Shaping a minibinder against nicotinamidase

A lone phenylalanine was the only aromatic residue in this site on nicotinamidase. The rest consisted mostly of loops, offering aliphatic side chains for packing and backbone groups for hydrogen bonding.

The target sequence: MTKMGGKKIVVIVDMQNDFIDGALGSKEAPQIVEGCVKKVAKAYEDGDQVIFTRDTHYDDTYMNSEEGKNLPVVHCIEDSYGWNIASAFGNYTSNSVRLNKETFGSVQLGQRIAEMCARDKSIESVELCGLCTDICVISNALLIKAFNPNLPIYVDAACSAGVTPESHDTAIKAMEACQIHILNKGKEPWRE

The starting binder, 64 residues long: MSYWQEVFAIIMYRAVKRRLEAGLSPSEPGLFTPAELEKLREIAKEYPDPEFRAALYEVLKAFD

Predicted starting complex, target first:
């Protein structure tokens, strides 16, 4: 079937081992991996664009940063196992754009998406999922909106997880208040 | 107690529990720094929920 109409950009936020089952892992994070992989596979089938983000830190600077002072747990050190995107994504990782960031939200991601949309008017939306709903997902959703305020932005709740289920729900409500469209709210695989 | 102190305690607790459930030693070199452990001990003294406070003390025993 030929896809009629527009394309989307699918952003897979920080699906890295440290956030799934490493230093910052949770009970919920492993349960969204399969859904995120399926979302990437569908994006490839549909001719959509896929961007992975990677939280990226360095042994000699993290603990002295504002983030490190608030959360003194070293994680996602560049080239470590914890920094790697989960192996379940297979070749989708190496075949897709990967943007490293040292911050919750990435100015580079916001700028890149605005540039992509300026160059390709068939891009009609952005969809985010990944980790963590209440930190990096919401931060990047809001940054993308600031750079391109007329672009519809979607977050798939069933492919996202927060620090806790409660903080995930808080972030979902906050994103709704900011006119971000939430998909699959209440259908998270880790819910209940 | 601040929001991020609560998040830190949750993350540290999960990391220890996950390693124990996987059959790994939480005292393995490089798992946590002395500063991380000292901060967790400080937070545990003040953690308001007594059930989670007890859980924090339990996992801290692995480093005694």
């Amino acid at each position: 079937m030929t896809k009629m109409g527009g394309k989307k950009i699918v952003v897979i936020v920080d699906m890295q081992n440290d956030f799934i089952d490493g230093a910052l892992g949770s009970k919920e994070a492993p349960q969204i991996v399969e859904g995120c992989v399926k979302k990437v596979a569908k994006a490839y089938e549909d001719g959509d664009q896929v961007i992975f983000t990677r939280d990226t830190h360095y042994d000699d600077t993290y603990m002295n940063s504002e983030e490190g002072k608030n959360l003194p747990v070293v994680h996602c050190i560049e080239d470590s196992y914890g920094w790697n995107i989960a192996s379940a994504f297979g070749n989708y990782t190496s075949n897709s754009v990967r943007l490293n960031k040292e911050t919750f939200g990435s100015v580079q991601l916001g700028q890149r998406i605005a540039e992509m949309c300026a160059r390709d008017k068939s891009i009609e939306s952005v969809e985010l999922c990944g980790l963590c709903t209440d930190i990096c997902v919401i931060s990047n959703a809001l940054l993308i909106k600031a750079f391109n305020p007329n672009l519809p932005i979607y977050v798939d709740a069933a492919c996202s997880a927060g620090v806790t289920p409660e903080s995930h729900d808080t972030a979902i409500k906050a994103m709704e208040a900011c006119q971000i469209h939430i998909l699959n709210k209440g259908k998270e695989p880790w819910r209940e | 107690m601040s929001y991020w102190q609560e998040v830190f305690a949750i993350i540290m607790y999960r990391a220890v529990k996950r390693r124990l459930e996987a059959g790994l030693s939480p005292s393995e070199p490089g798992l946590f720094t002395p500063a991380e452990l000292e901060k967790l001990r400080e937070i545990a003294k003040e953690y308001p929920d007594p059930e989670f406070r007890a859980a924090l003390y339990e996992v801290l025993k692995a480093f005694d």

Every structure and binding outcome described here was computed rather than measured.

At the start, the binder's first helix set W4 against that phenylalanine, F104, and target N70, L71 and I135. Binder F8 and I11 continued the hydrophobic stripe, while R14 and R18 hydrogen-bonded to target backbone. All mutations were in the binder, and each variant was built on the current lead, initially this design.

1. V7L and R18Y in the first helix, with E36F in the second, were predicted to be severely damaging. R18 had hydrogen-bonded to the backbone of target D21, whereas the other two only grazed the surface. Tyrosine may have failed to replace that bond, but the variant could not be placed reliably.

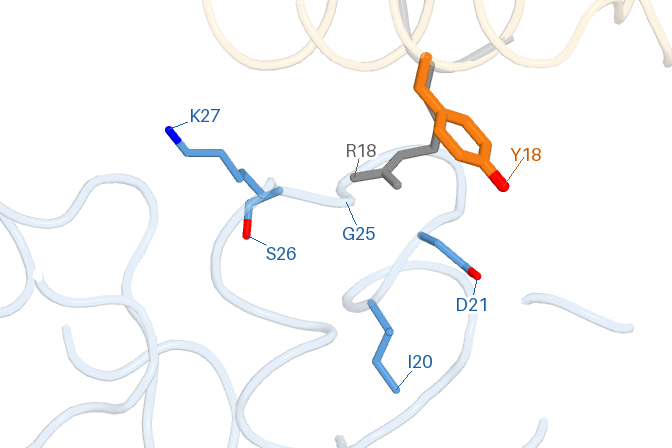
R18Y overlaid on the earlier pose near target D21, G25 and S26, with the old side chain gray, the new one orange and target residues blue. These views use one predicted model apiece and draw its polar contacts as dashes; the description keeps to bonds found in a majority of the models.

2. F8Y, I10L and R14H, all in the first helix, were predicted to be deleterious. F8 had rested against target L71, P72 and V73, and R14 had bonded to target V163's backbone. Burying a hydroxyl or shortening that reach could have been costly, though the new contacts were uncertain.

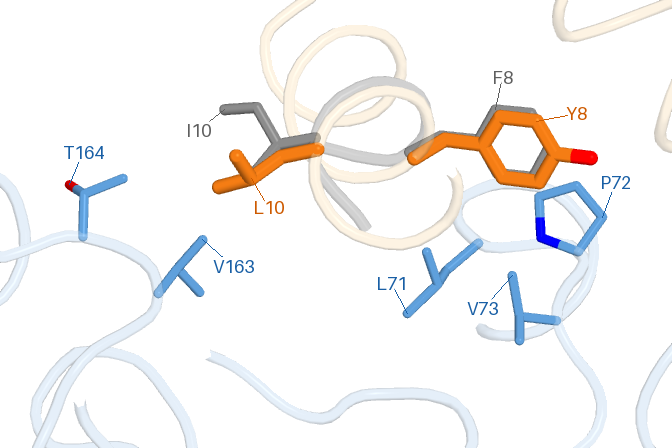
F8Y and I10L with target L71, P72, V73, V163 and T164.

3. With W4M, F8G and I10K, the design was predicted to bind far more weakly. No dependable arrangement emerged. Removing both rings around target L71 probably stripped away much hydrophobic packing, and glycine may also have loosened the helix.

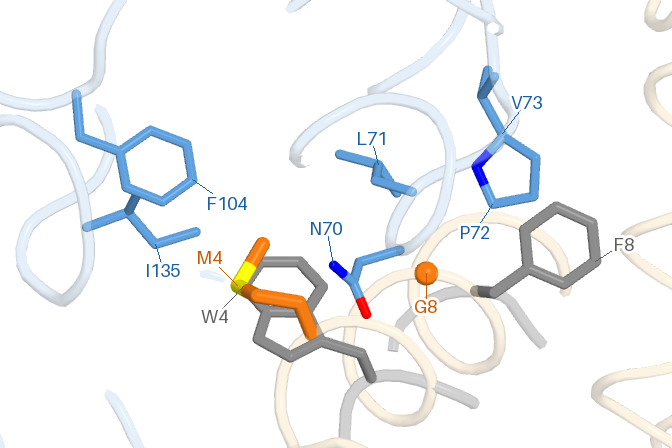
W4M and F8G among target N70, L71, P72, V73, F104 and I135.

4. R19A, S27A and K39Q were predicted to be advantageous, and this variant became the current lead. Positions 19, in the first helix, and 27, in a loop, made no lasting target contact, while second-helix position 39 shifted from brushing target K69 to brushing P72. Elsewhere, binder Y3 gained a hydrogen bond to target S167, and binder I11 reached target V73. The mutated residues' own contacts did not explain the gain.

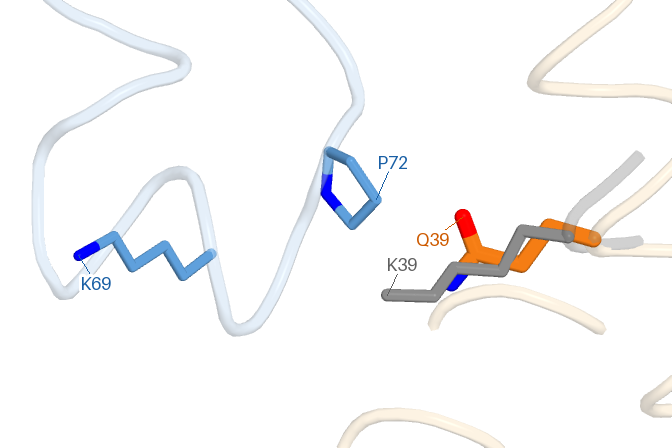
K39Q beside target K69 and P72.

5. I11V, S25N and E36Q were predicted to be beneficial, and all were carried forward. V11 kept target L24 and V73 but gave up L71, and loop residue 25 stayed out of contact. Q36 gained a hydrogen bond to target P72's backbone, as did R18 to target A23's. Unlike glutamate, glutamine can donate to a backbone carbonyl, which plausibly contributed.

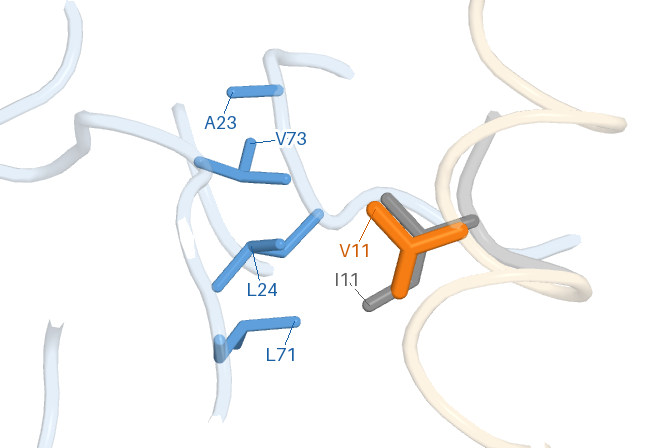
I11V with target A23, L24, L71 and V73.

6. The variant carrying Y3F, V11K and Q39I was predicted to bind more weakly. Lacking the hydroxyl, F3 exchanged the bond to target S167 for packing against V163. K11 bonded to the backbone of target L24 and G25, but binder R14 lost its own backbone bond. The new bonds perhaps failed to repay those losses and the cost of putting a charge in a hydrophobic spot.

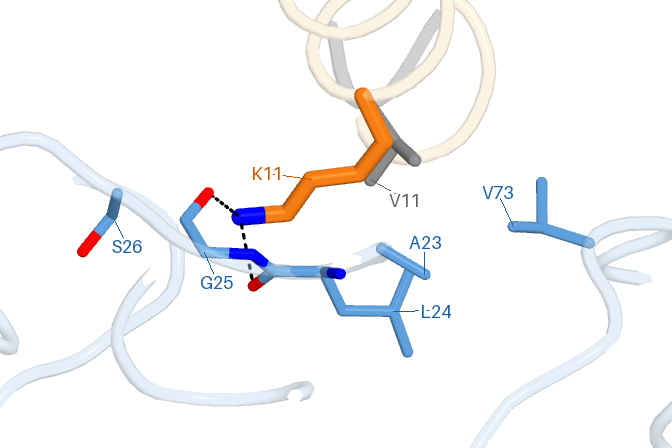
V11K near target L24, G25 and V73.

7. R14N, K17E and Q39K were predicted to be neutral, so the current lead stood. The shorter N14 lost the bond to target V163, and position 17 remained off the interface. New packing, by K39 on target P72 and by binder I10 on target V163 and T164, may have compensated.

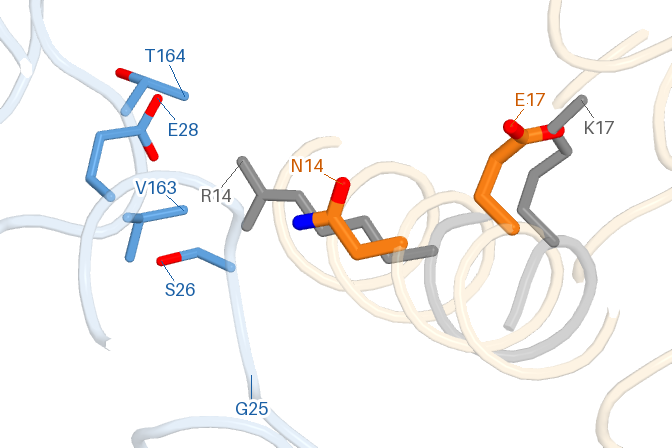
R14N and K17E with target G25, S26, E28 and V163.

8. Together, V7A, V11A, R14S and Q39K were predicted to be strongly deleterious. The first three positions had packed against target V163, L24, V73 and S26, and now only skimmed the surface. Binder F8 also lost target L71. Shrinking three neighbours probably left the interface underfilled, despite some new contacts elsewhere.

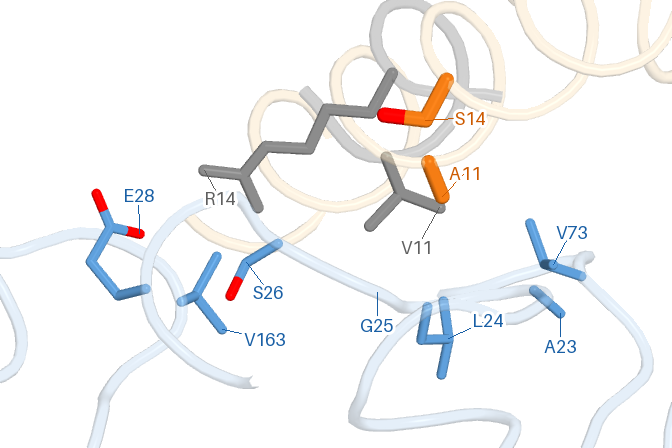
V11A and R14S facing target L24, G25, S26, V73 and V163.

9. V11M, R18K, Q36K and Q39N were predicted to be highly damaging. R18 had bonded to the backbone of target G22 and A23, and Q36 to that of target P72. Lysine lacks arginine's broad array of donors and may have bridged the loop poorly, but without a trustworthy pose the cause stayed open.

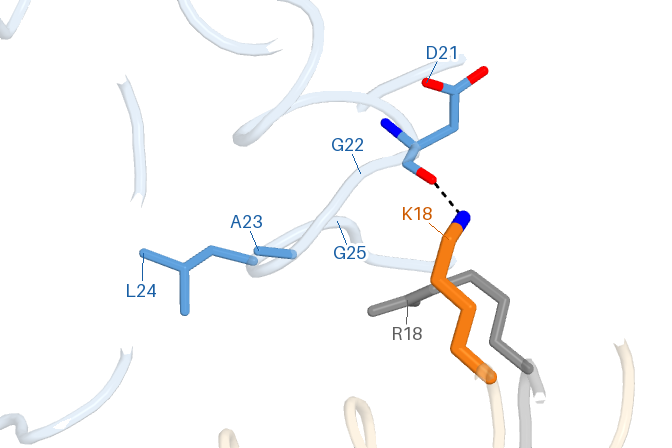
R18K beside target D21, G22 and A23.

10. With V7F, V11F, R14Q and Q39D, the design was predicted to bind much more weakly. F7 lay against target I135 and V163, and F11 against target L24, L71 and V163. Q14 lost the backbone bond to target V163, and R18 its bond to target A23. Those losses, or crowding between the rings, may have outweighed the added packing.

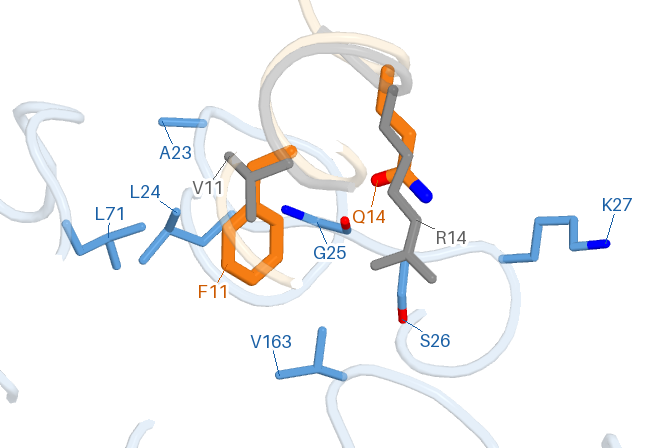
V11F and R14Q with target L24, G25, S26, L71 and V163.

11. V11F, R14N, E21D and F32L yielded a variant predicted to bind more tightly, which became the current lead. F11 spanned target L24 and V163, while binder M12 took over the contact with target V73. N14 bonded to the backbone of target G25 in place of V163, and R18 switched a bond from target A23 to D21. Binder positions 21 and 32 made no persistent contact. F11 and N14 had each appeared before without a gain, so the combination probably mattered.

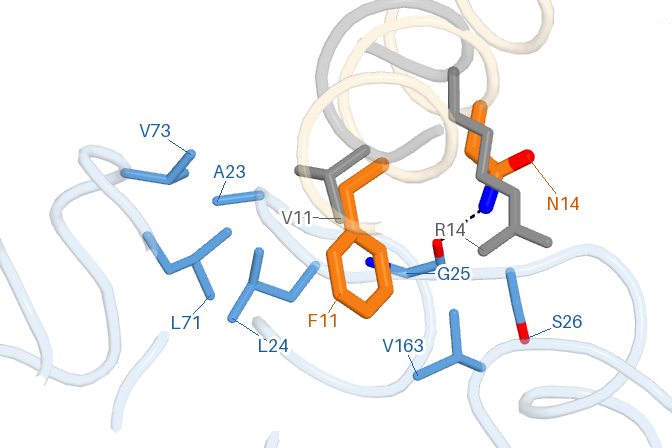
V11F and R14N among target L24, G25, V73 and V163.

12. W4D, N14T and R18K were predicted to be severely deleterious. The complex could not be modelled with confidence. Aspartate likely suited W4's berth among target L71, F104 and I135 poorly, and the other mutations put the backbone bonds to target G25, D21 and G22 at risk.

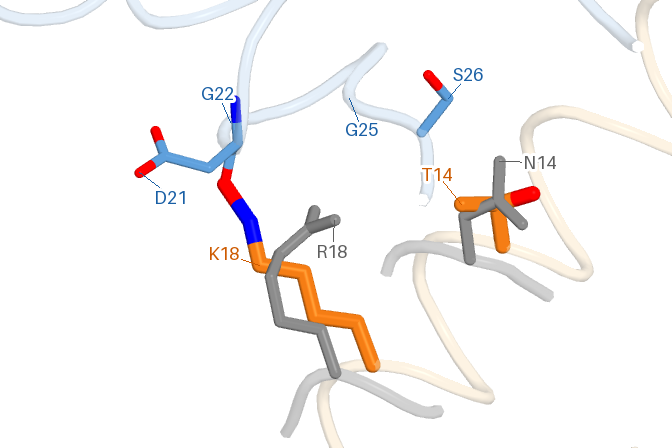
R18K and N14T near target D21, G22, G25 and S26.

13. Q5E, F11I, N14G and V16I were predicted to be very damaging. I11 packed against target L24 and L71 but missed V163, glycine forfeited the bond to target G25, and R18 traded target D21 for G25. Positions 5 and 16 stayed out of contact, so the changes at 11 and 14 seemed the likelier cause.

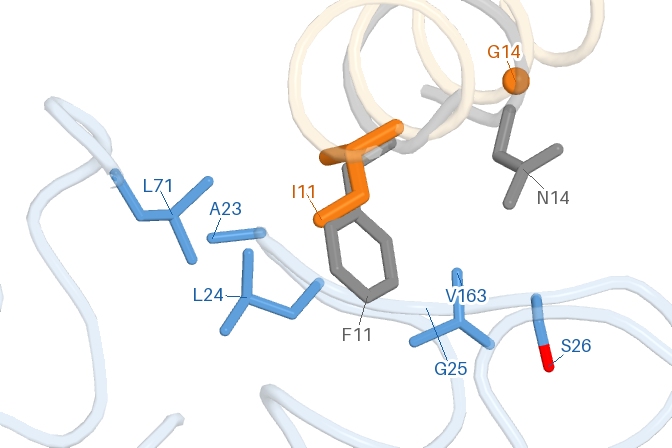
F11I and N14G with target L24, G25, L71 and V163.

14. The variant with F11Y, N14V, R18N and Q36E was predicted to bind far more weakly. Y11 retained the ring's contacts and V14 leaned on target S26, but positions 14, 18 and 36 all lost their bonds to target backbone. Packing alone was apparently insufficient.

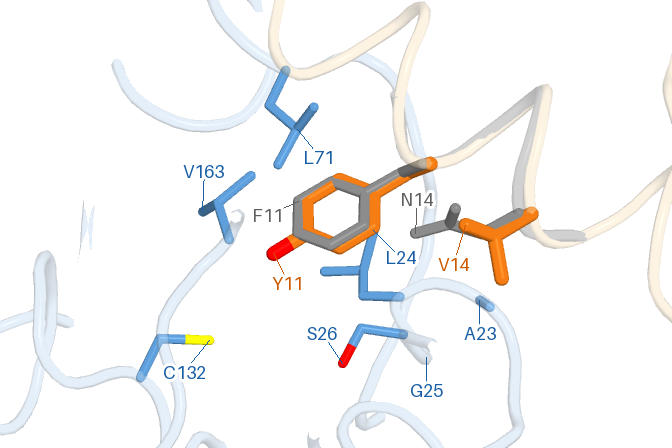
F11Y and N14V beside target L24, S26, L71 and V163.

15. F11I, N14R, Q36E and Q39K, each restoring a starting residue, were predicted to be strongly damaging. R14 regained its bond to target V163, but I11 did not reach that residue, E36 lost the bond to target P72, and R18 let go of target D21. The recovered bond seemingly could not offset these losses.

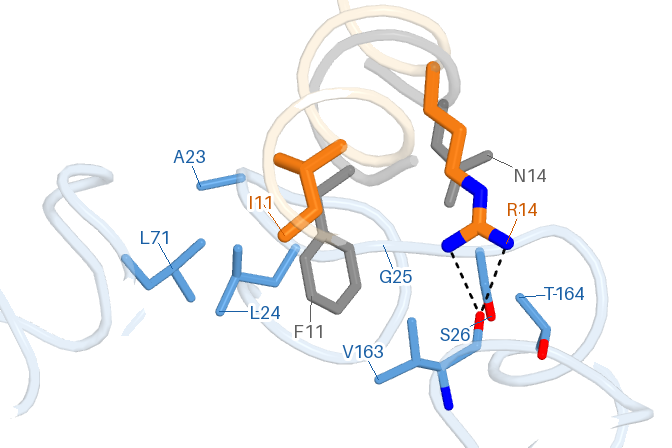
F11I and N14R with target L24, S26, L71 and V163.

The best design was variant 11, predicted to bind far more tightly than the start, with a confidently modelled interface. It carried I11F, R14N, R19A, E21D, S25N, S27A, F32L, E36Q and K39Q.

Its sequence: MSYWQEVFAIFMYNAVKRALDAGLNPAEPGLLTPAQLEQLREIAKEYPDPEFRAALYEVLKAFD

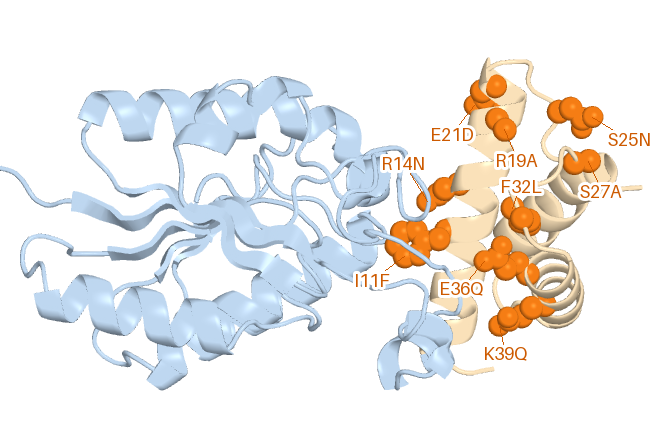
The final complex, with the target pale blue, the binder pale orange and side chains that differ from the start as orange spheres.

The predictions favored a helix with a well-filled hydrophobic face. Aromatic W4 met target N70, L71, F104 and I135, F8 covered target L71, P72 and V73, and F11 bridged target L24 and V163, supported by the binder's nonpolar V7, I10 and M12. They also favored hydrogen-bond donors facing loop backbone: N14 for target G25, R18 for target D21 and G22, and Q36 for target P72.

Because mutations always came in groups, no single preference was isolated. Still, the predictions disfavored combinations that replaced W4, F8 or R18, shrank several central side chains, put a charge at position 11 or 36, or paired large rings at 7 and 11.